# Nanobody mutants against nucleoside 2-deoxyribosyltransferase

Target, nucleoside 2-deoxyribosyltransferase: MMKFFVSGKVGVEGDVRAAMKALRAAGHEITFDWTTIDHLRPYDENAAASREAAVKESRGVKDADVLIVLSHDRGVGMYVELGIAIGSGVPVRVVTNVESRTMFFHHPLVKKVDSLEEILKEFEK

Starting nanobody, numbered sequentially along the chain: QVQLVESGGGLVQAGGSLRLSCTASGRTDNILITAWFRQAPGKERDRVSAIKPATGSIWYHDSVKGRFTISRDNAKNTVYLQMNSLKPEDTAVYYCAALVLSLDSSGEVRWYWGQGTQVTVSS

Predicted structure:
């Protein structure tokens, strides 16, 4: 029984939800499902809701046993979540073999895997 | 490899207190989380509380907030669970567990478990 946070970019929420569904079916828990939050952009026009979401998402990463990064993310949010995970001692699994866009993908806590199935195997016990 | 030894369980009247201890030995520098789990008869094992050595960050299950306190003594490689205001529903086997990163192999992350200690709260 593990606690996961699943990171992904806006626009691929379906992939994130599918990953969360697979993790829950395997008996695991999701610390926070950010895909349930309505669009907050522009963030400055939605400051109160953005503040609440930022607290929940950052706490969700900090409370996780493992952070999963599903895809190459062009947005800054994924990199913030990666930084929170590393700073909090949370291991990270990156589910694509894409070019590392920061040296932090080589941090000892961070491991690239080919698929979600590899993550499920690693933690099935 | 990490070895965990729990102590401090026992029988206590409702409203009483117990303090559990979990001492880690072996390769303890790769511990990411130390946690207490509990399992009542016929139920799934549930996470009660956790502490992260990297940040000191602490987590509690809602059912124990305000009654249980997790703490760590780094010099003794020991994590404690102070359990106050105990209730009959706290009756369970309590397990210490450590989430460990393997730095000298595939980078695997897995839980290591203690043997468990029985806590019984009589009404």

Every structure and outcome here reflects a computed view of the interface, not a laboratory measurement.

## The CDR2 and CDR3 loops

Problem: The starting nanobody is the incumbent, or running best. Its CDR2 residue Lys52 hydrogen-bonds to the backbone of target Lys62 and Ala64. Is Lys52Val good or bad for predicted binding?

Solution: Bad. The mutant has no reliable pose. Valine is short, and its side chain cannot donate hydrogen bonds, which probably explains the loss.

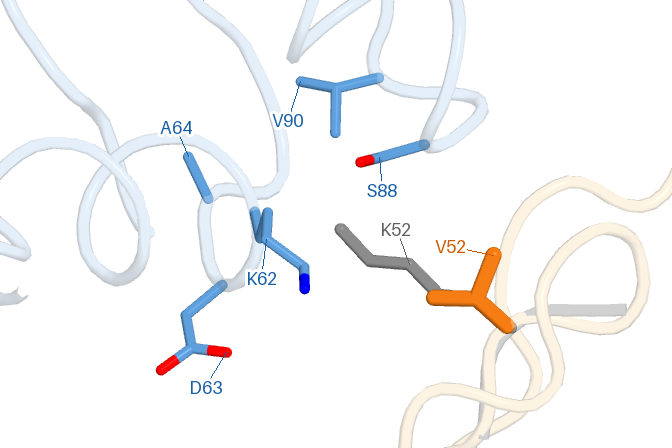
Lys52Val overlaid on the incumbent's pose near target Lys62, Ala64 and Ser88, with the old side chain gray, the new one orange and target residues blue. Only one of the repeated predictions is pictured each time, with dashes for its possible hydrogen bonds; the discussion ignores those that don't recur across predictions.

Problem: Binder Glu108, in CDR3, only grazes target Arg93 and Glu122. Would Glu108Pro help or hurt the modelled interaction?

Solution: Hurt, leaving the pose uncertain. Proline may distort a stretch of backbone that hydrogen-bonds to the target on either side.

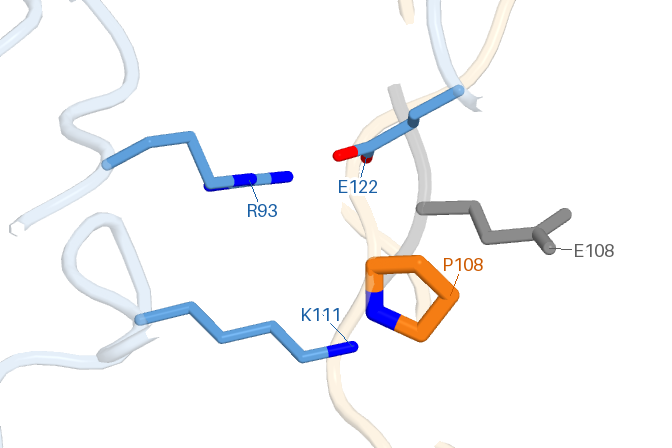
Glu108Pro near target Arg93, Lys111 and Glu122.

Problem: Binder Leu32, in CDR1, rests against target Pro91 and Leu109. Ile58, in CDR2, has no lasting contact, and Glu108 only a faint one. Are Leu32Gly, Ile58Val and Glu108Asp together a good idea?

Solution: A bad idea: predicted binding drops, and no clear pose emerges. Losing leucine's hydrophobic packing is a plausible cause, though the mutations are not separated.

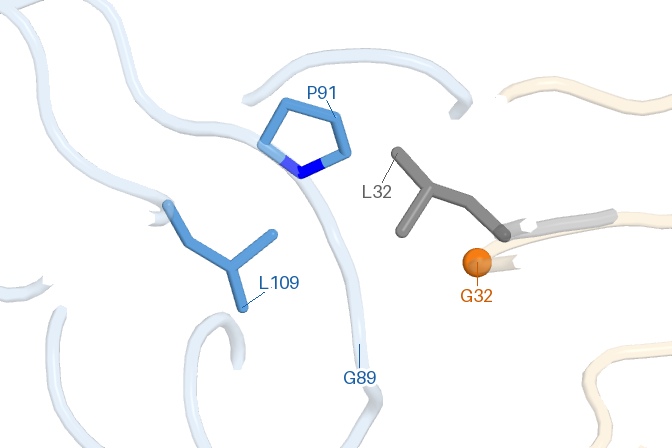
Leu32Gly near target Gly89, Pro91 and Leu109.

## Around target Asp65 and Ser88

Problem: Binder Ile33, in CDR1, lies against target Asp65. Does Ile33Val leave predicted binding unchanged?

Solution: Yes, roughly, so the incumbent stays. Valine only brushes Asp65, and binder Trp59 loses contact with target Lys3. Neither loss seems to cost much.

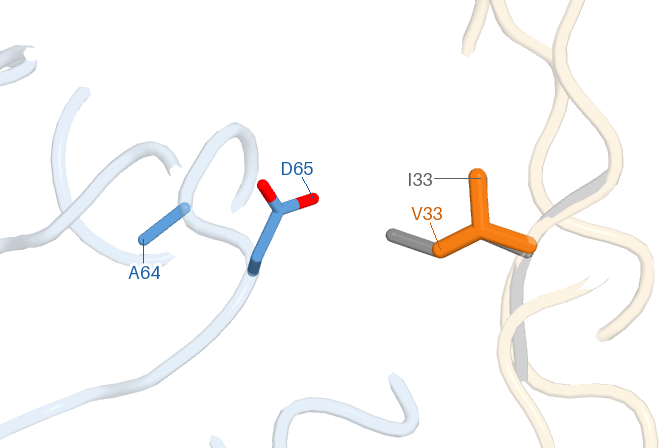
Ile33Val near target Ala64 and Asp65.

Problem: Binder Ala54, in CDR2, lightly touches target Ser88. Does Ala54Pro leave modelled affinity intact?

Solution: Yes, it is about level, and the incumbent stays. Proline makes no consistent contact, and binder Thr55 comes away from Ser88, suggesting that these contacts are dispensable.

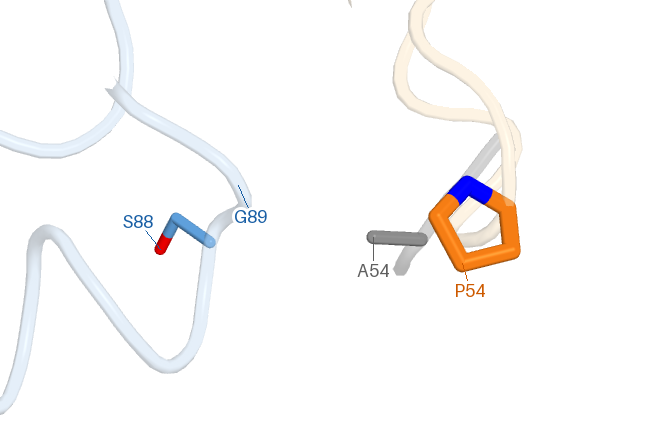
Ala54Pro near target Ser88 and Gly89.

Problem: Lys52Gln replaces the binder's hydrogen-bond donor to the Lys62 and Ala64 backbone. Is the prediction better, worse or a tie?

Solution: Worse, with no dependable pose. Glutamine can donate hydrogen bonds but is shorter and neutral, so lysine's reach or charge probably matters.

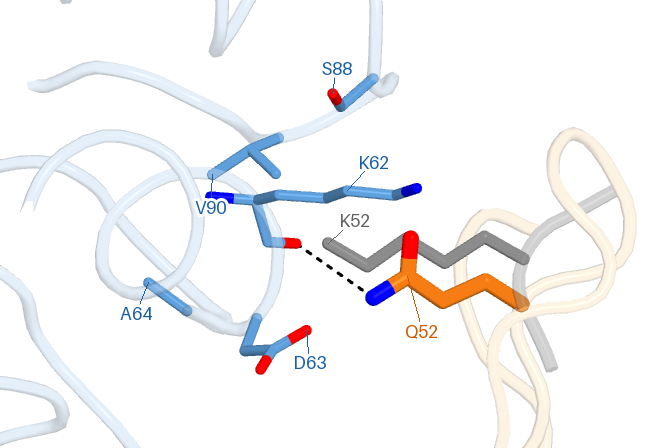
Lys52Gln near target Lys62, Ala64 and Ser88.

## The Pro91–Leu109 patch and its surroundings

Problem: Binder Leu101, in CDR3, sits against target Pro108 and Leu109. Is Leu101Ile good or bad for predicted binding?

Solution: Good, and this mutant becomes the incumbent. Isoleucine keeps the hydrophobic contact with Leu109 but gives up Pro108, so contacts alone do not explain the gain.

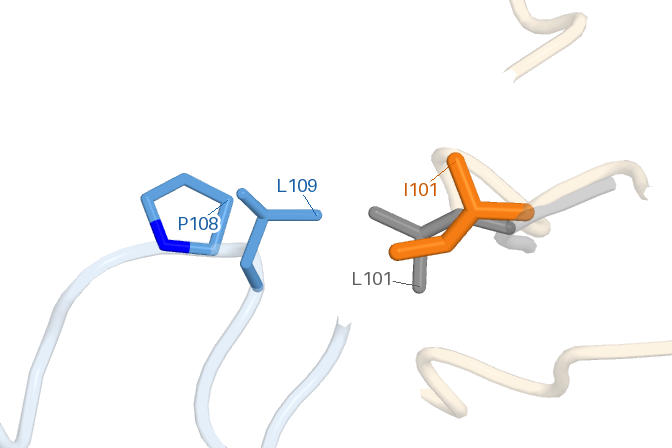
Leu101Ile near target Pro108 and Leu109.

Problem: In the incumbent, Ile33 and CDR3's Leu99 both meet target Asp65, while the backbone of Ser106 hydrogen-bonds to target Lys111. Would Ile33Ser, Leu99Arg and Ser106Gly together help or hurt?

Solution: They hurt the prediction badly, and the pose is unresolved. Arginine could in principle pair with Asp65, but lost nonpolar packing or a looser CDR3 may outweigh that.

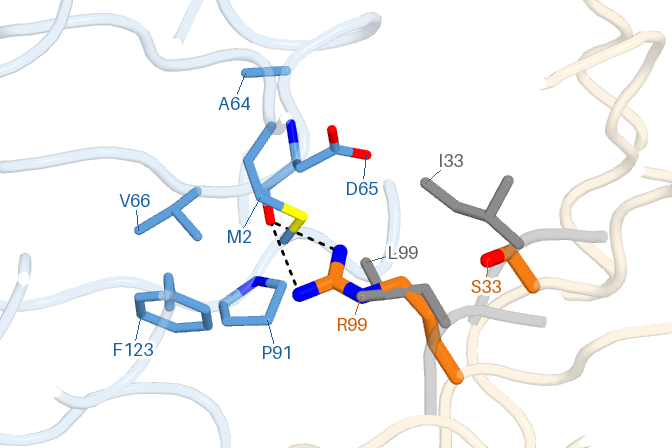
Leu99Arg and Ile33Ser near target Met2, Asp65 and Pro91.

Problem: Binder Leu32 covers target Pro91 and Leu109, Ile33 meets Asp65, and Lys52 now bonds to the backbone of Lys62 alone. Is combining Leu32Trp, Ile33Gly and Lys52Ile a good idea?

Solution: A bad idea: expected binding falls sharply, with no convincing pose. Removing the lysine fits the earlier losses, although the CDR1 mutations may contribute.

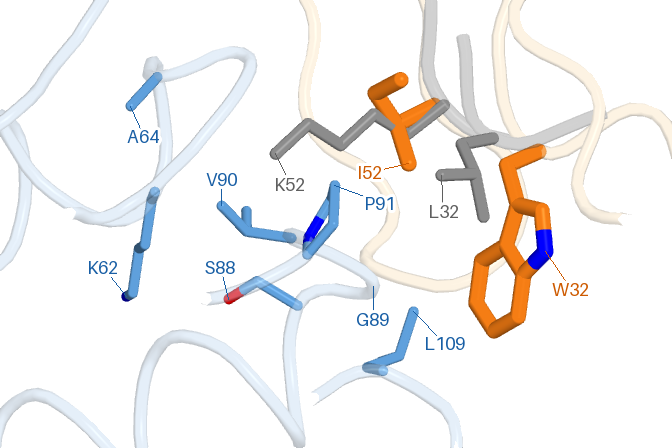
Lys52Ile and Leu32Trp overlaid on the incumbent's pose near target Lys62, Pro91 and Leu109.

Problem: Binder Leu32 and Ile33 make those same contacts, and the backbone of Gly107, in CDR3, hydrogen-bonds to target Arg93. Do Leu32Arg, Ile33Leu and Gly107Pro leave predicted binding unchanged?

Solution: No, it goes far down, and the placement is uncertain. Charge on a hydrophobic patch and proline in a hydrogen-bonded backbone are both suspects.

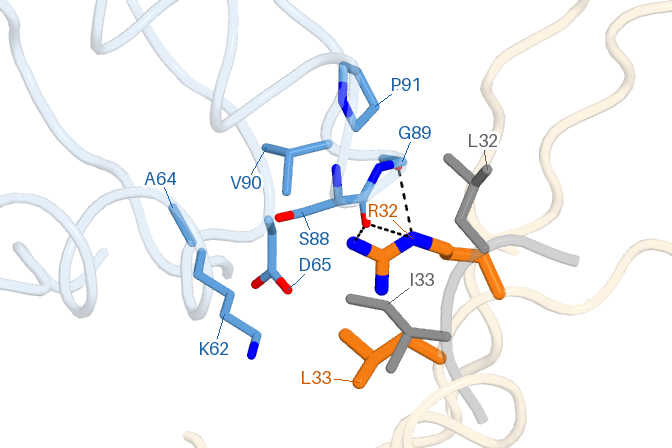
Leu32Arg and Ile33Leu near target Asp65, Gly89 and Pro91.

Problem: Binder Lys52 reaches the backbone of target Lys62. Does Lys52Trp leave modelled affinity intact?

Solution: No, it drops steeply, and no firm pose remains. A bulky, neutral ring is probably a poor substitute for a flexible chain ending in a charged donor.

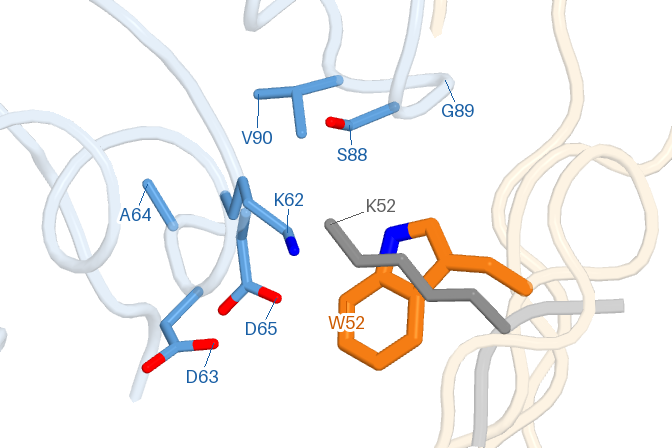
Lys52Trp near target Lys62, Asp65 and Ser88.

Problem: Leu32Ala trims the binder side chain lying on target Pro91 and Leu109. Is the prediction better, worse or a tie?

Solution: Worse. Alanine merely skims target Gly89, and although binder Ile101 picks up Pro91, that apparently cannot compensate. This single mutation suggests that position 32 needs hydrophobic bulk.

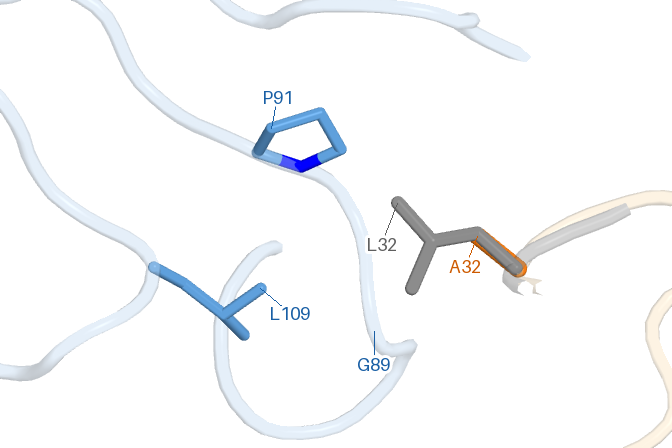
Leu32Ala near target Gly89, Pro91 and Leu109.

Problem: Binder Leu32 contacts target Pro91 and Leu109, Ser106 bonds through its backbone to Lys111, and CDR3's Val109 nestles against Pro91 and Phe123. Are Leu32His, Ser106Asp and Val109Lys together good or bad for predicted binding?

Solution: Very bad, with no trustworthy pose. Polar groups replace nonpolar ones around Pro91, a likely penalty, though no single mutation can be blamed.

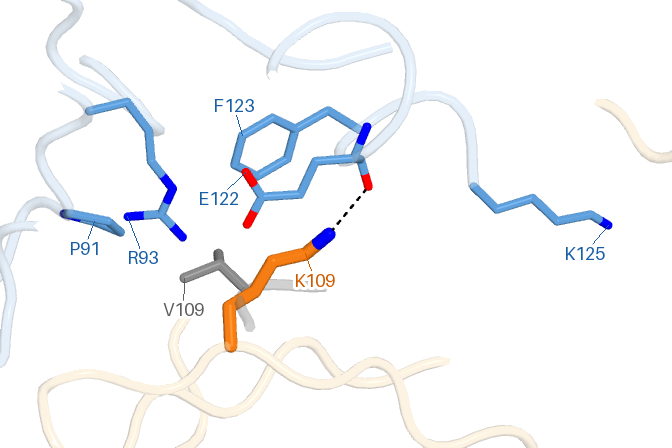
Val109Lys near target Pro91, Glu122 and Phe123.

## CDR3 and CDR2 contacts with the target

Problem: Binder Gly107 holds target Arg93 through a backbone hydrogen bond. Would Gly107Arg help or hurt the modelled interaction?

Solution: It helps greatly, giving a new incumbent that also carries Ile101. Arginine keeps the backbone bond and lies against target Pro108, while binder Lys52 gains a hydrogen bond to the backbone of target Ser88. The long side chain probably covers surface that glycine cannot reach.

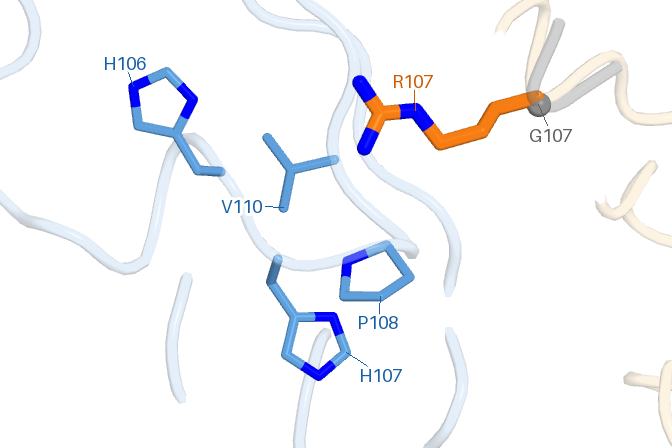
Gly107Arg near target His106, His107, Pro108 and Val110.

Problem: Binder Trp111, in CDR3, leans on target Met2. Is Trp111Ala a good idea?

Solution: A bad idea: predicted binding plunges, and the pose is no longer clear. The large ring may shield the methionine, support CDR3's shape, or both.

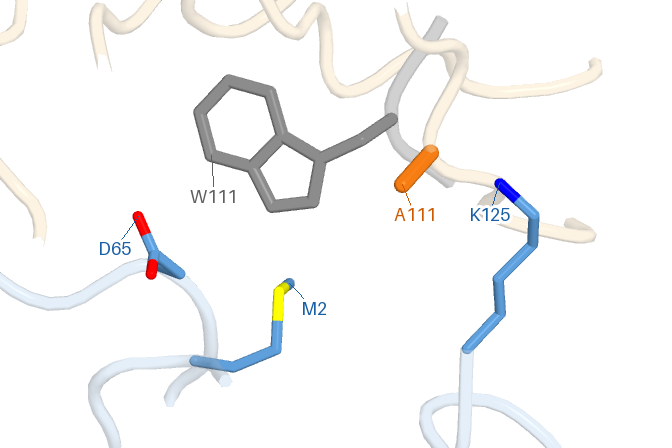
Trp111Ala near target Met2, Asp65 and Lys125.

Problem: In the incumbent, Ala54 and Ile58 lack stable target contacts, and Glu108 grazes target Arg93 and Glu122. Do Ala54Leu, Ile58Thr and Glu108Arg leave predicted binding unchanged?

Solution: No, it goes up, and all three are kept. Leu54 settles against target Ser88 as binder Thr55 leaves it. Thr58 makes no lasting contact, and Arg108 still only grazes the same residues. Leucine's packing may help, but the credit belongs to the set.

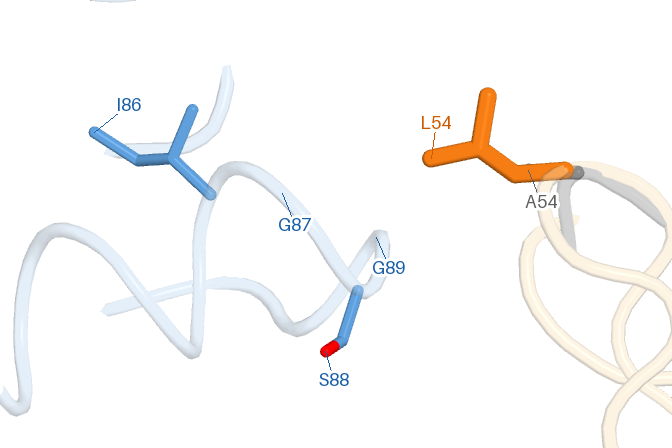
Ala54Leu near target Ile86, Gly87, Ser88 and Gly89.

## The whole interface

The best design carries Ala54Leu, Ile58Thr, Leu101Ile, Gly107Arg and Glu108Arg. It has a confidently modelled interface and is predicted to bind far better than the start.

Final nanobody: QVQLVESGGGLVQAGGSLRLSCTASGRTDNILITAWFRQAPGKERDRVSAIKPLTGSTWYHDSVKGRFTISRDNAKNTVYLQMNSLKPEDTAVYYCAALVISLDSSRRVRWYWGQGTQVTVSS

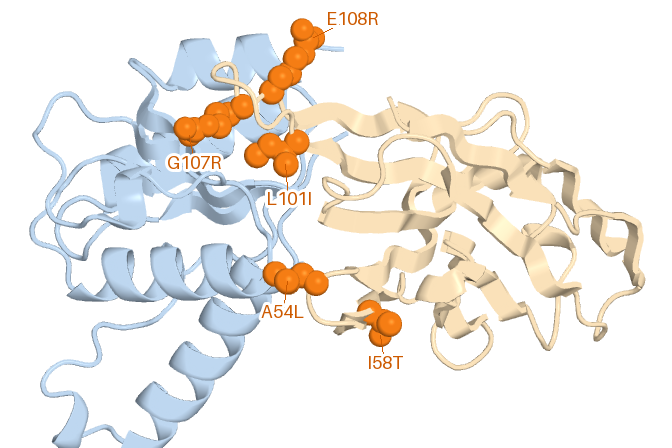
The final complex, with the target pale blue, the binder pale orange and side chains that differ from the start as orange spheres.

The predictions favor nonpolar cover for the target's hydrophobic patch: binder Leu32 on Pro91 and Leu109, Ile101 on Leu109, and Val109 on Pro91 and Phe123. They favor lysine at binder position 52, bonded to the backbone of target Lys62 and Ser88, and accommodate Leu54 against Ser88.

In CDR3, the preferred Arg107 lies against target Pro108 and Lys111, while the backbones of binder Ser106, Arg107 and Val109 bond to target Lys111, Arg93 and Glu122, respectively. Binder Trp111 is worth keeping, although its Met2 contact is not evident in the final model. Target Asp65 meets binder Ile33 and Leu99 and forms a salt bridge with framework Arg47, which is never mutated.

The predictions argue against replacing binder Lys52, shrinking Leu32 or Trp111, and putting proline at position 108. Less certainly, since the evidence comes from combined mutations, they discourage proline at 107 and polar or charged side chains at 32 and 109.